# Reading the interface of a minibinder, mutation by mutation

The target is a protein with a gamma-glutamylcyclotransferase AIG2-like domain, and the binder is a 94-residue minibinder.

Target sequence: MQTVFVYGTLRAGEVNDIREAAARNEIAEPNLLGTATVRGHLFDFGAYPGLVADEQGVDVIGDVYEIDDELVAVLDEIEAVFPGVEGRFLAREVMVKVDDNVVNCRFYPVTPHAAKGLPEIKSGDWVQYRTTR

Starting binder: RTEEQRRVLREAEESLERLLAEFKERVAAAGSNKERYKVMRQARRANLEIQGPVNKAFGEEVGEPIEPRDRVAPKTPEELQRIMEENLAALRAA

Predicted structure:
């Protein structure tokens, strides 16, 4: 079991909804622990957002799930994080607070270079931004 | 086009042709949905890896990240096959 923070297309109701990804691959259902925030800057890549982690940024909202180890590989594939493939997304870890608990979560930030010149989502909320633009 | 660009395009085309043939066979041989989706994930990764040298040879800037063209993960073998066929057609037209 691993814990993941998802802030974009993997969120509930989004195009790569993590629960649908698990079901399609016949992997154990993700256990939603709650929502949380990660400090940083959220950018609009068009069809998806990208988070540049930064303590000086804003609160970027996401969902925290406890997931089966097999689903981690599926998420890495969705985010195109592979050995030998240079992409915009990275696999990293961050400590987040969910209710009264602090958990270490896998998440998929982008490089600052990849976000250069793109529109910033100042609210830190991809789902609200996508549905109101 | 440089000689390197022509070589990279030819190698990518050949690799993608082999990938498509293998993908069709492995999907047909898959005995379960779980196996089918595993075949799909492996083929998608291979397709992205084929694009790397092409992007580098035609990108003048070192270090430009490869952008996955299919950020929405394909949900069926037919969707992935169509993506790879479109990529193959693009390689042949280049």
């Amino acid at each position: 079991m691993q814990t993941v923070f998802v802030y974009g297309t993997l969120r509930a109701g989004e195009v790569n909804d993590i629960r649908e990804a698990a079901a399609r691959n016949e992997i154990a259902e993700p256990n939603l622990l709650g929502t949380a925030t990660v400090r940083g800057h959220l950018f609009d890549f068009g069809a998806y957002p990208g988070l540049v982690a930064d303590e000086q940024g804003v609160d970027v909202i996401g969902d925290v799930y406890e997931i089966d180890d097999e689903l981690v590989a599926v998420l890495d594939e969705i985010e195109a994080v592979f050995p030998g493939v240079e992409g915009r997304f990275l696999a990293r870890e961050v400590m987040v607070k969910v209710d009264d608990n602090v958990v270490n979560c896998r998440f998929y930030p982008v490089t600052p270079h990849a976000a250069k010149g793109l529109p910033e989502i100042k609210s830190g909320d991809w789902v609200q931004y996508r549905t109101t633009r | 086009r440089t000689e390197e660009q022509r070589r990279v395009l030819r190698e990518a085309e050949e690799s993608l042709e082999r990938l498509l043939a293998e993908f069709k066979e492995r999907v047909a041989a898959a005995g379960s949905n779980k196996e089918r989706y595993k075949v799909m994930r492996q083929a998608r990764r291979a397709n992205l890896e084929i694009q790397g040298p092409v992007n580098k040879a035609f990108g003048e800037e070192v270090g430009e990240p490869i952008e996955p063209r299919d950020r929405v993960a394909p949900k069926t073998p037919e969707e992935l096959q169509r993506i790879m066929e479109e990529n193959l057609a693009a390689l042949r037209a280049a």

The target's site combines helical residues, including Arg24, Asn25, Glu70 and Glu77, with loop residues such as Val15, Tyr48, Phe82 and Arg88. Every structure and binding outcome here is computed, and none is measured. Each design mutates the parent, meaning the best binder so far.

## 1. Asn33→Ser

Binder Asn33, in helix 2, only grazes target Glu26. What does a smaller polar residue do here?

The design scores level with the parent, which is retained. Serine brushes Glu26 just as lightly, so little seems to change at the interface.

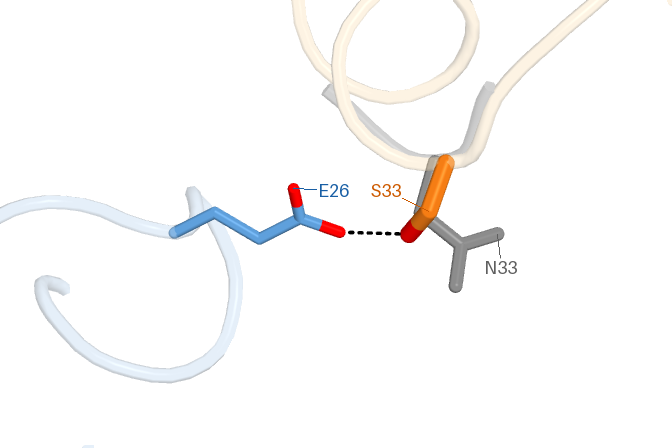
Asn33→Ser beside target Glu26, with the old side chain gray, the new one orange and target residues blue. Each close-up shows one of several predicted models, with close polar atoms joined by dashes; only those that persist from model to model count as bonds in the text.

## 2. Asn33→Phe

What if an aromatic ring replaces the same asparagine at the fringe of target Glu26?

Predicted affinity decreases, and the mutation is dropped. The binder has no dependable placement, perhaps because a bulky ring fits poorly against this polar edge.

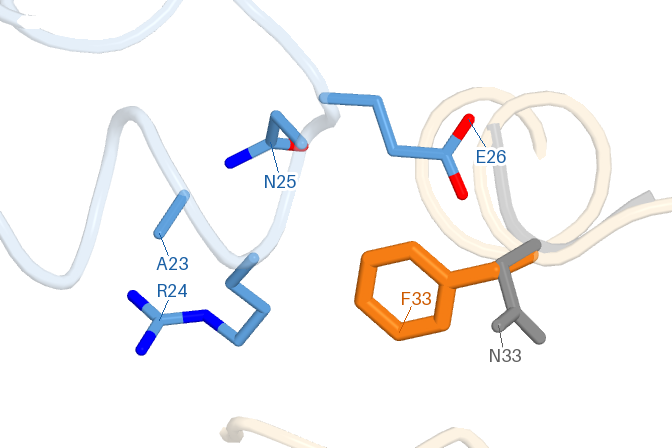
Asn33→Phe, overlaid on the parent's pose, near target Arg24, Asn25 and Glu26.

## 3. Glu67→Val

Glu67, in a binder loop, rests against target Arg88. How does valine compare?

Predicted affinity is about unchanged, so the parent stays. Valine makes no lasting contact, and the pose shifts. Binder Arg71 loses contacts with target Tyr48 and Glu79, while binder Lys75 gains a backbone hydrogen bond to target Arg24. The loop appears able to trade contacts.

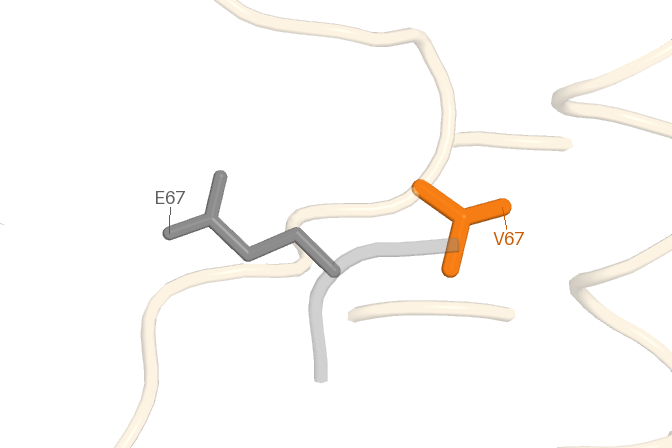
Glu67→Val, with the old binder overlaid on the new pose and no target residue close enough to draw.

## 4. Ala73→Glu

The binder's loop residue Ala73 touches target Ile78. What follows from making it longer and acidic?

The modelled interaction holds steady, and the mutation is not kept. Glutamate still meets Ile78, adding a salt bridge to target Arg24 and a backbone hydrogen bond to target Asn16. Losses may offset these gains: binder Lys34 gives up its salt bridge to target Glu70, and binder Glu49 leaves target Val85.

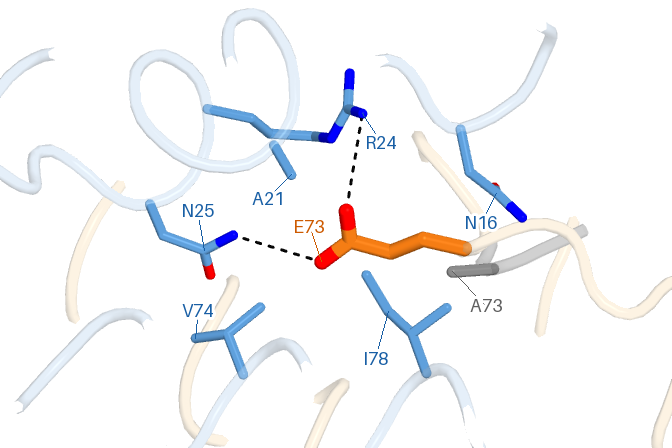
Ala73→Glu among target Asn16, Arg24 and Ile78.

## 5. Arg41→Asn

From helix 2, binder Arg41 hydrogen-bonds to target Asn25, lies against Val74 and Glu77, and forms a salt bridge with Glu77. How does asparagine fare?

It scores below the parent and is discarded. The predicted pose is uncertain, plausibly because a short, neutral side chain lacks arginine's reach and charge.

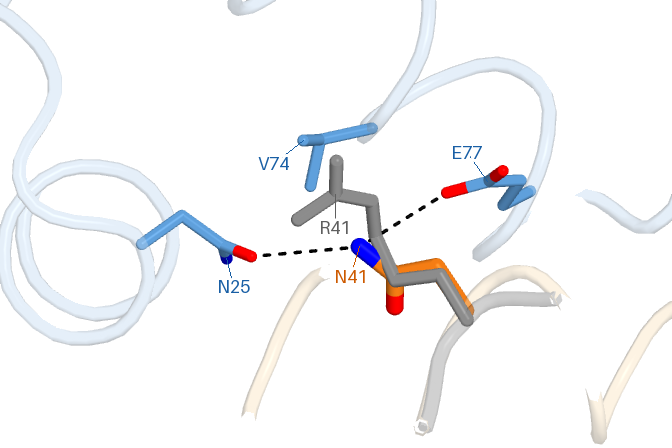
Arg41→Asn facing target Asn25, Val74 and Glu77.

## 6. Tyr37→Lys, Glu49→Asn and Glu67→Ile

In helix 2, binder Tyr37 leans on target Arg24 and binder Glu49 on target Val85, while the loop's Glu67 meets target Arg88. What happens when all three change?

The modelled interaction gets weaker, so the parent stands. No reliable pose emerges. Lysine might repel Arg24, but its effect cannot be separated from the other mutations.

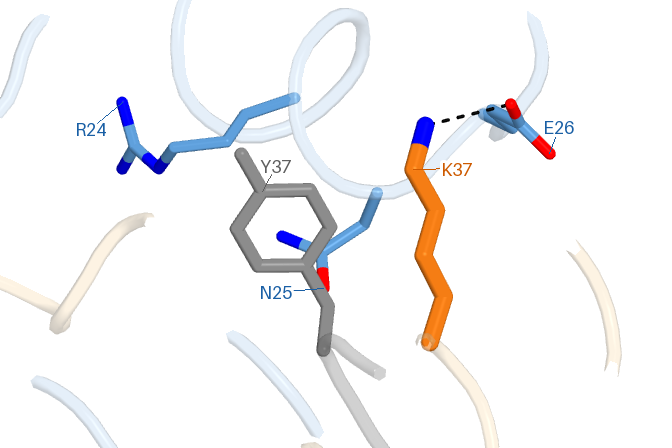
Tyr37→Lys near target Arg24, Asn25 and Glu26.

## 7. Lys34→Leu

Binder Lys34, in helix 2, contacts target Glu26 and forms a salt bridge with target Glu70. What is the effect of leucine?

Predicted affinity falls, and lysine stays. The complex cannot be modelled with confidence. A positive charge probably suits these acidic neighbours better than a hydrocarbon does.

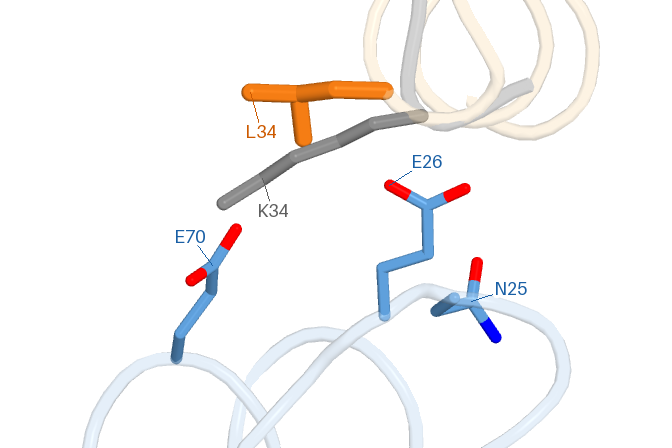
Lys34→Leu, overlaid on the parent's pose, beside target Asn25, Glu26 and Glu70.

## 8. Asn33→His, Arg44→Glu and Glu64→Val

Binder Asn33 skims target Glu26, and the loop's Glu64 skims target His113. Binder Arg44, in helix 2, hydrogen-bonds to the backbone of target Glu77. How does this combination rank?

It scores below the parent and is set aside, with its docking left unclear. Glutamate at 44 cannot donate arginine's hydrogen bond and may repel Glu77, though any of the mutations could contribute.

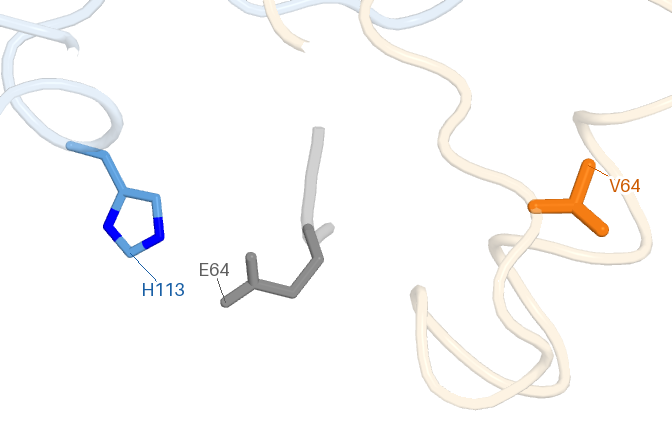
Glu64→Val, overlaid on the parent's pose, near target His113.

## 9. Ile66→His, Arg71→Ser and Ala73→Val

In the binder's loop, Ile66 has no stable target contact and Ala73 touches target Ile78. Arg71 meets target Tyr48 and Phe89, bonds to Asn16 through its backbone, and both hydrogen-bonds and pairs charges with Glu79. What does replacing them do?

Predicted affinity hardly moves, and the parent remains. His66 stays unengaged, Val73 keeps Ile78, and Ser71 retains only Tyr48. Arg71's network thus looks dispensable, unless the other mutations compensate.

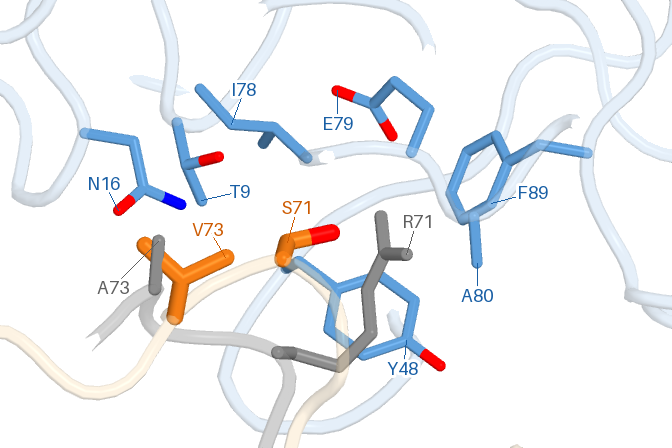
Arg71→Ser and Ala73→Val near target Asn16, Tyr48, Ile78, Glu79 and Phe89.

## 10. Tyr37→Gln

Binder Tyr37 lays its ring against target Arg24. How does a flexible amide compare?

Predicted affinity increases, and this design becomes the parent. Gln37 contacts both Arg24 and Asn25 of the target. Binder Asn33 gains a hydrogen bond to Arg24's backbone, and binder Arg69 settles against target Arg88 despite their like charges, while binder Arg71 loses contacts with target Tyr48 and Glu79. The slimmer, neutral side chain may let helix 2 seat better on this polar patch.

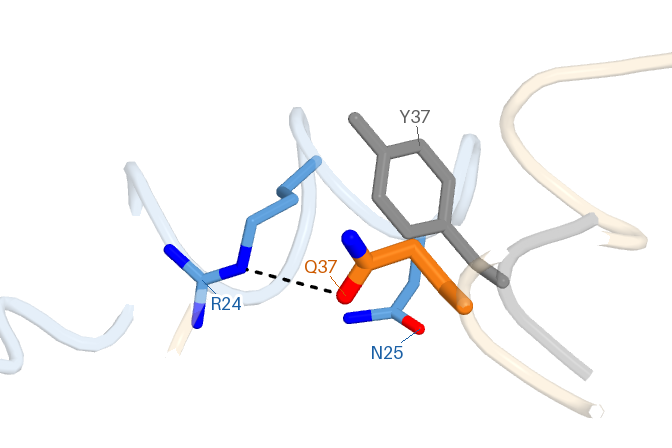
Tyr37→Gln beside target Arg24 and Asn25.

## 11. Arg45→Asp

Binder Arg45, in helix 2, lies against target Phe82. What does a short acid do there?

The modelled interaction gets much weaker, and arginine is kept. No trustworthy pose is found. Aspartate probably cannot cover the ring as a long, positively charged side chain can.

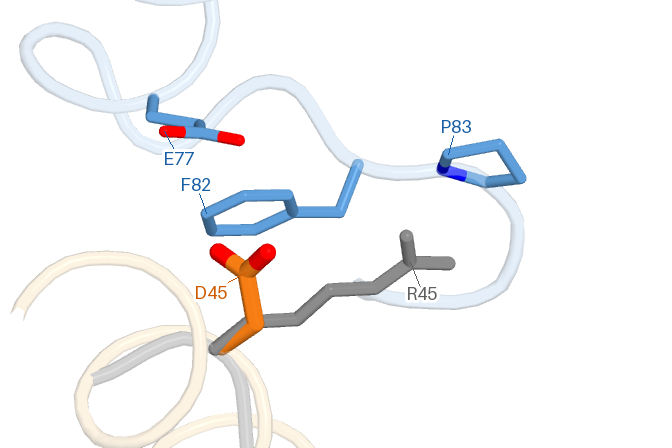
Arg45→Asp, overlaid on the parent's pose, near target Glu77, Phe82 and Pro83.

## 12. Gln37→Val, Arg41→Asp and Asp70→Met

Binder Gln37 contacts target Arg24 and Asn25, and binder Arg41 engages target Asn25, Val74 and Glu77. The loop's Asp70 lightly brushes target Phe45 and Ala47. What comes of mutating them together?

The design scores far below the parent and is dropped. Its placement is unresolved. An acid facing Glu77 is a likely cause, given the earlier cost of replacing Arg41, but it is not tested alone.

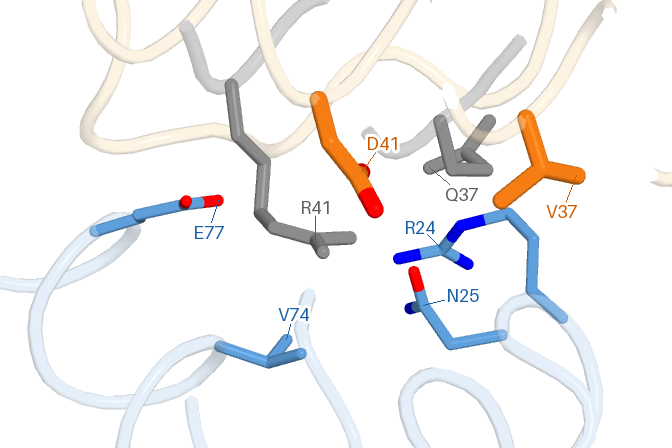
Arg41→Asp and Gln37→Val opposite target Arg24, Asn25, Val74 and Glu77.

## 13. Arg41→Ser, Ile66→Lys and Arg69→Val

Binder Arg41 spans target Asn25, Val74 and Glu77, while binder Ile66 has no regular partner. The loop's Arg69 touches target Phe45, Arg88 and Leu118, and its backbone hydrogen-bonds to target Tyr48. Where does this set land?

Predicted affinity decreases sharply, leaving the parent in place. The model offers no firm arrangement. Valine would remove a like-charge pairing with Arg88, but shortening both arginines may sacrifice much more; their shares are unknown.

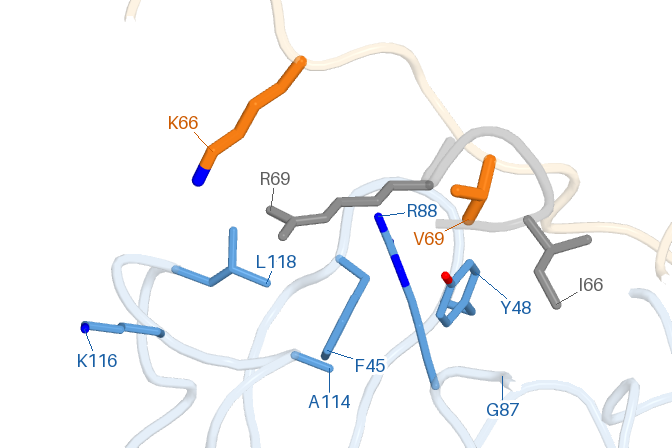
Arg69→Val and Ile66→Lys near target Phe45, Tyr48, Arg88 and Leu118.

## 14. Arg45→Phe

Binder Arg45 sits on target Phe82. What happens if one aromatic ring is offered to another?

The design scores far below the parent and is not adopted. Its pose is in doubt. Since aspartate also fares badly, the position seems to need arginine's reach, charge or hydrogen bonding, which a ring does not supply.

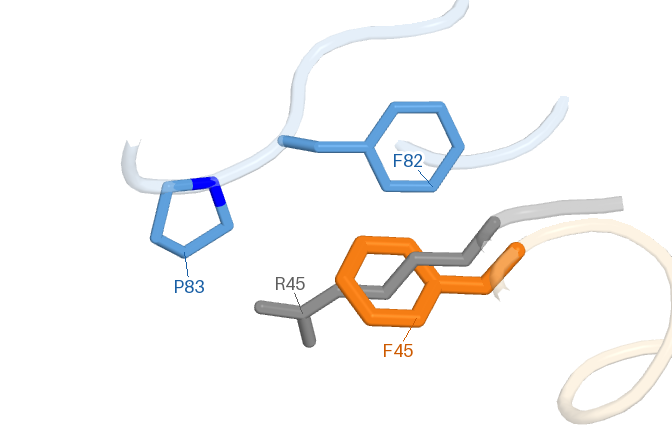
Arg45→Phe beside target Phe82 and Pro83.

## 15. Asn33→Ser

In the current parent, binder Asn33 hydrogen-bonds to the backbone of target Arg24. What does serine do in this setting?

The modelled interaction gets stronger, making this the new parent. Serine keeps the hydrogen bond, and binder Lys34 gains contact with target Asn25. The same mutation is neutral in design 1, so the small side chain may allow a closer fit only with Gln37 present.

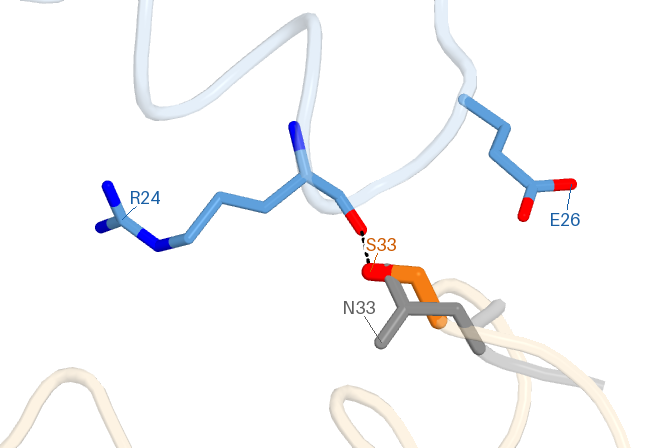
Asn33→Ser near target Arg24 and Glu26.

## 16. Val27→Ala, Leu48→Phe and Val72→Ile

Binder Val27, in helix 1, makes no persistent target contact. Leu48, in helix 2, touches target Phe82, and the loop's Val72 touches target Ala47. What do these nonpolar swaps yield?

Predicted affinity increases, and all three are carried forward. Ala27 remains off the interface. Phe48 covers target Ala80, Phe82 and Val85, Ile72 reaches target Val15 as well as Ala47, and binder Arg45 gains contact with target Pro83. Fuller hydrophobic packing is a plausible reason, although no single mutation can take the credit.

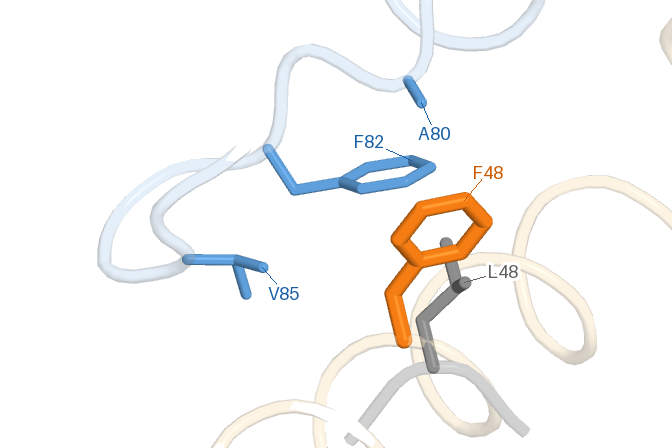
Leu48→Phe against target Ala80, Phe82 and Val85.

## What the predictions favor

Design 16 is the best overall. It carries Val27→Ala, Asn33→Ser, Tyr37→Gln, Leu48→Phe and Val72→Ile, scores far above the starting binder, and has a confidently predicted interface.

Final binder: RTEEQRRVLREAEESLERLLAEFKERAAAAGSSKERQKVMRQARRANFEIQGPVNKAFGEEVGEPIEPRDRIAPKTPEELQRIMEENLAALRAA

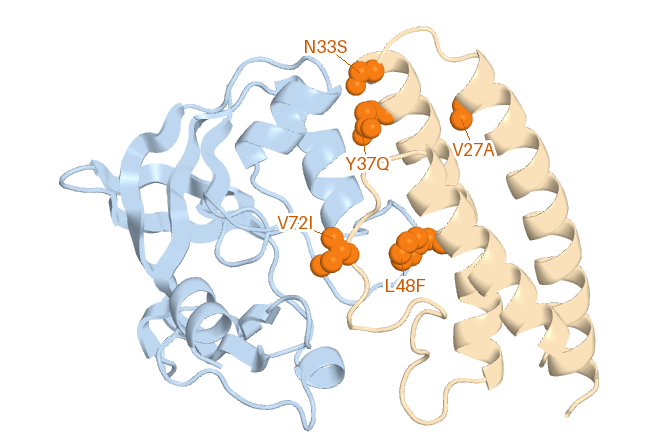
The final complex, with the target pale blue, the binder pale orange and side chains that differ from the start as orange spheres.

Helix 2 appears to carry the interface, and the predictions favor long, basic side chains along it. In the final model, binder Lys34 pairs with target Glu70, Arg41 spans target Asn25, Val74 and Glu77, and Arg45 rests on target Phe82 while hydrogen-bonding to Pro83's backbone. Binder Arg44 forms a salt bridge with target Glu77, though it is only tested in combination.

Beside target Arg24 and Asn25, neutral polar residues are favored: glutamine at binder position 37 and, with it, serine at 33. Larger hydrophobic residues at binder positions 48 and 72 appear to suit the target's Ala80, Phe82 and Val85 patch and its Val15 and Ala47 patch, respectively, on joint evidence. Binder loop positions 67, 71 and 73 tolerate the substitutions in designs 3, 4 and 9 without predicted gain.

The predictions argue against a bulky ring at binder position 33, a hydrophobic replacement for Lys34, shortening Arg41, an acid or aromatic ring in place of Arg45, and probably any acid facing target Glu77.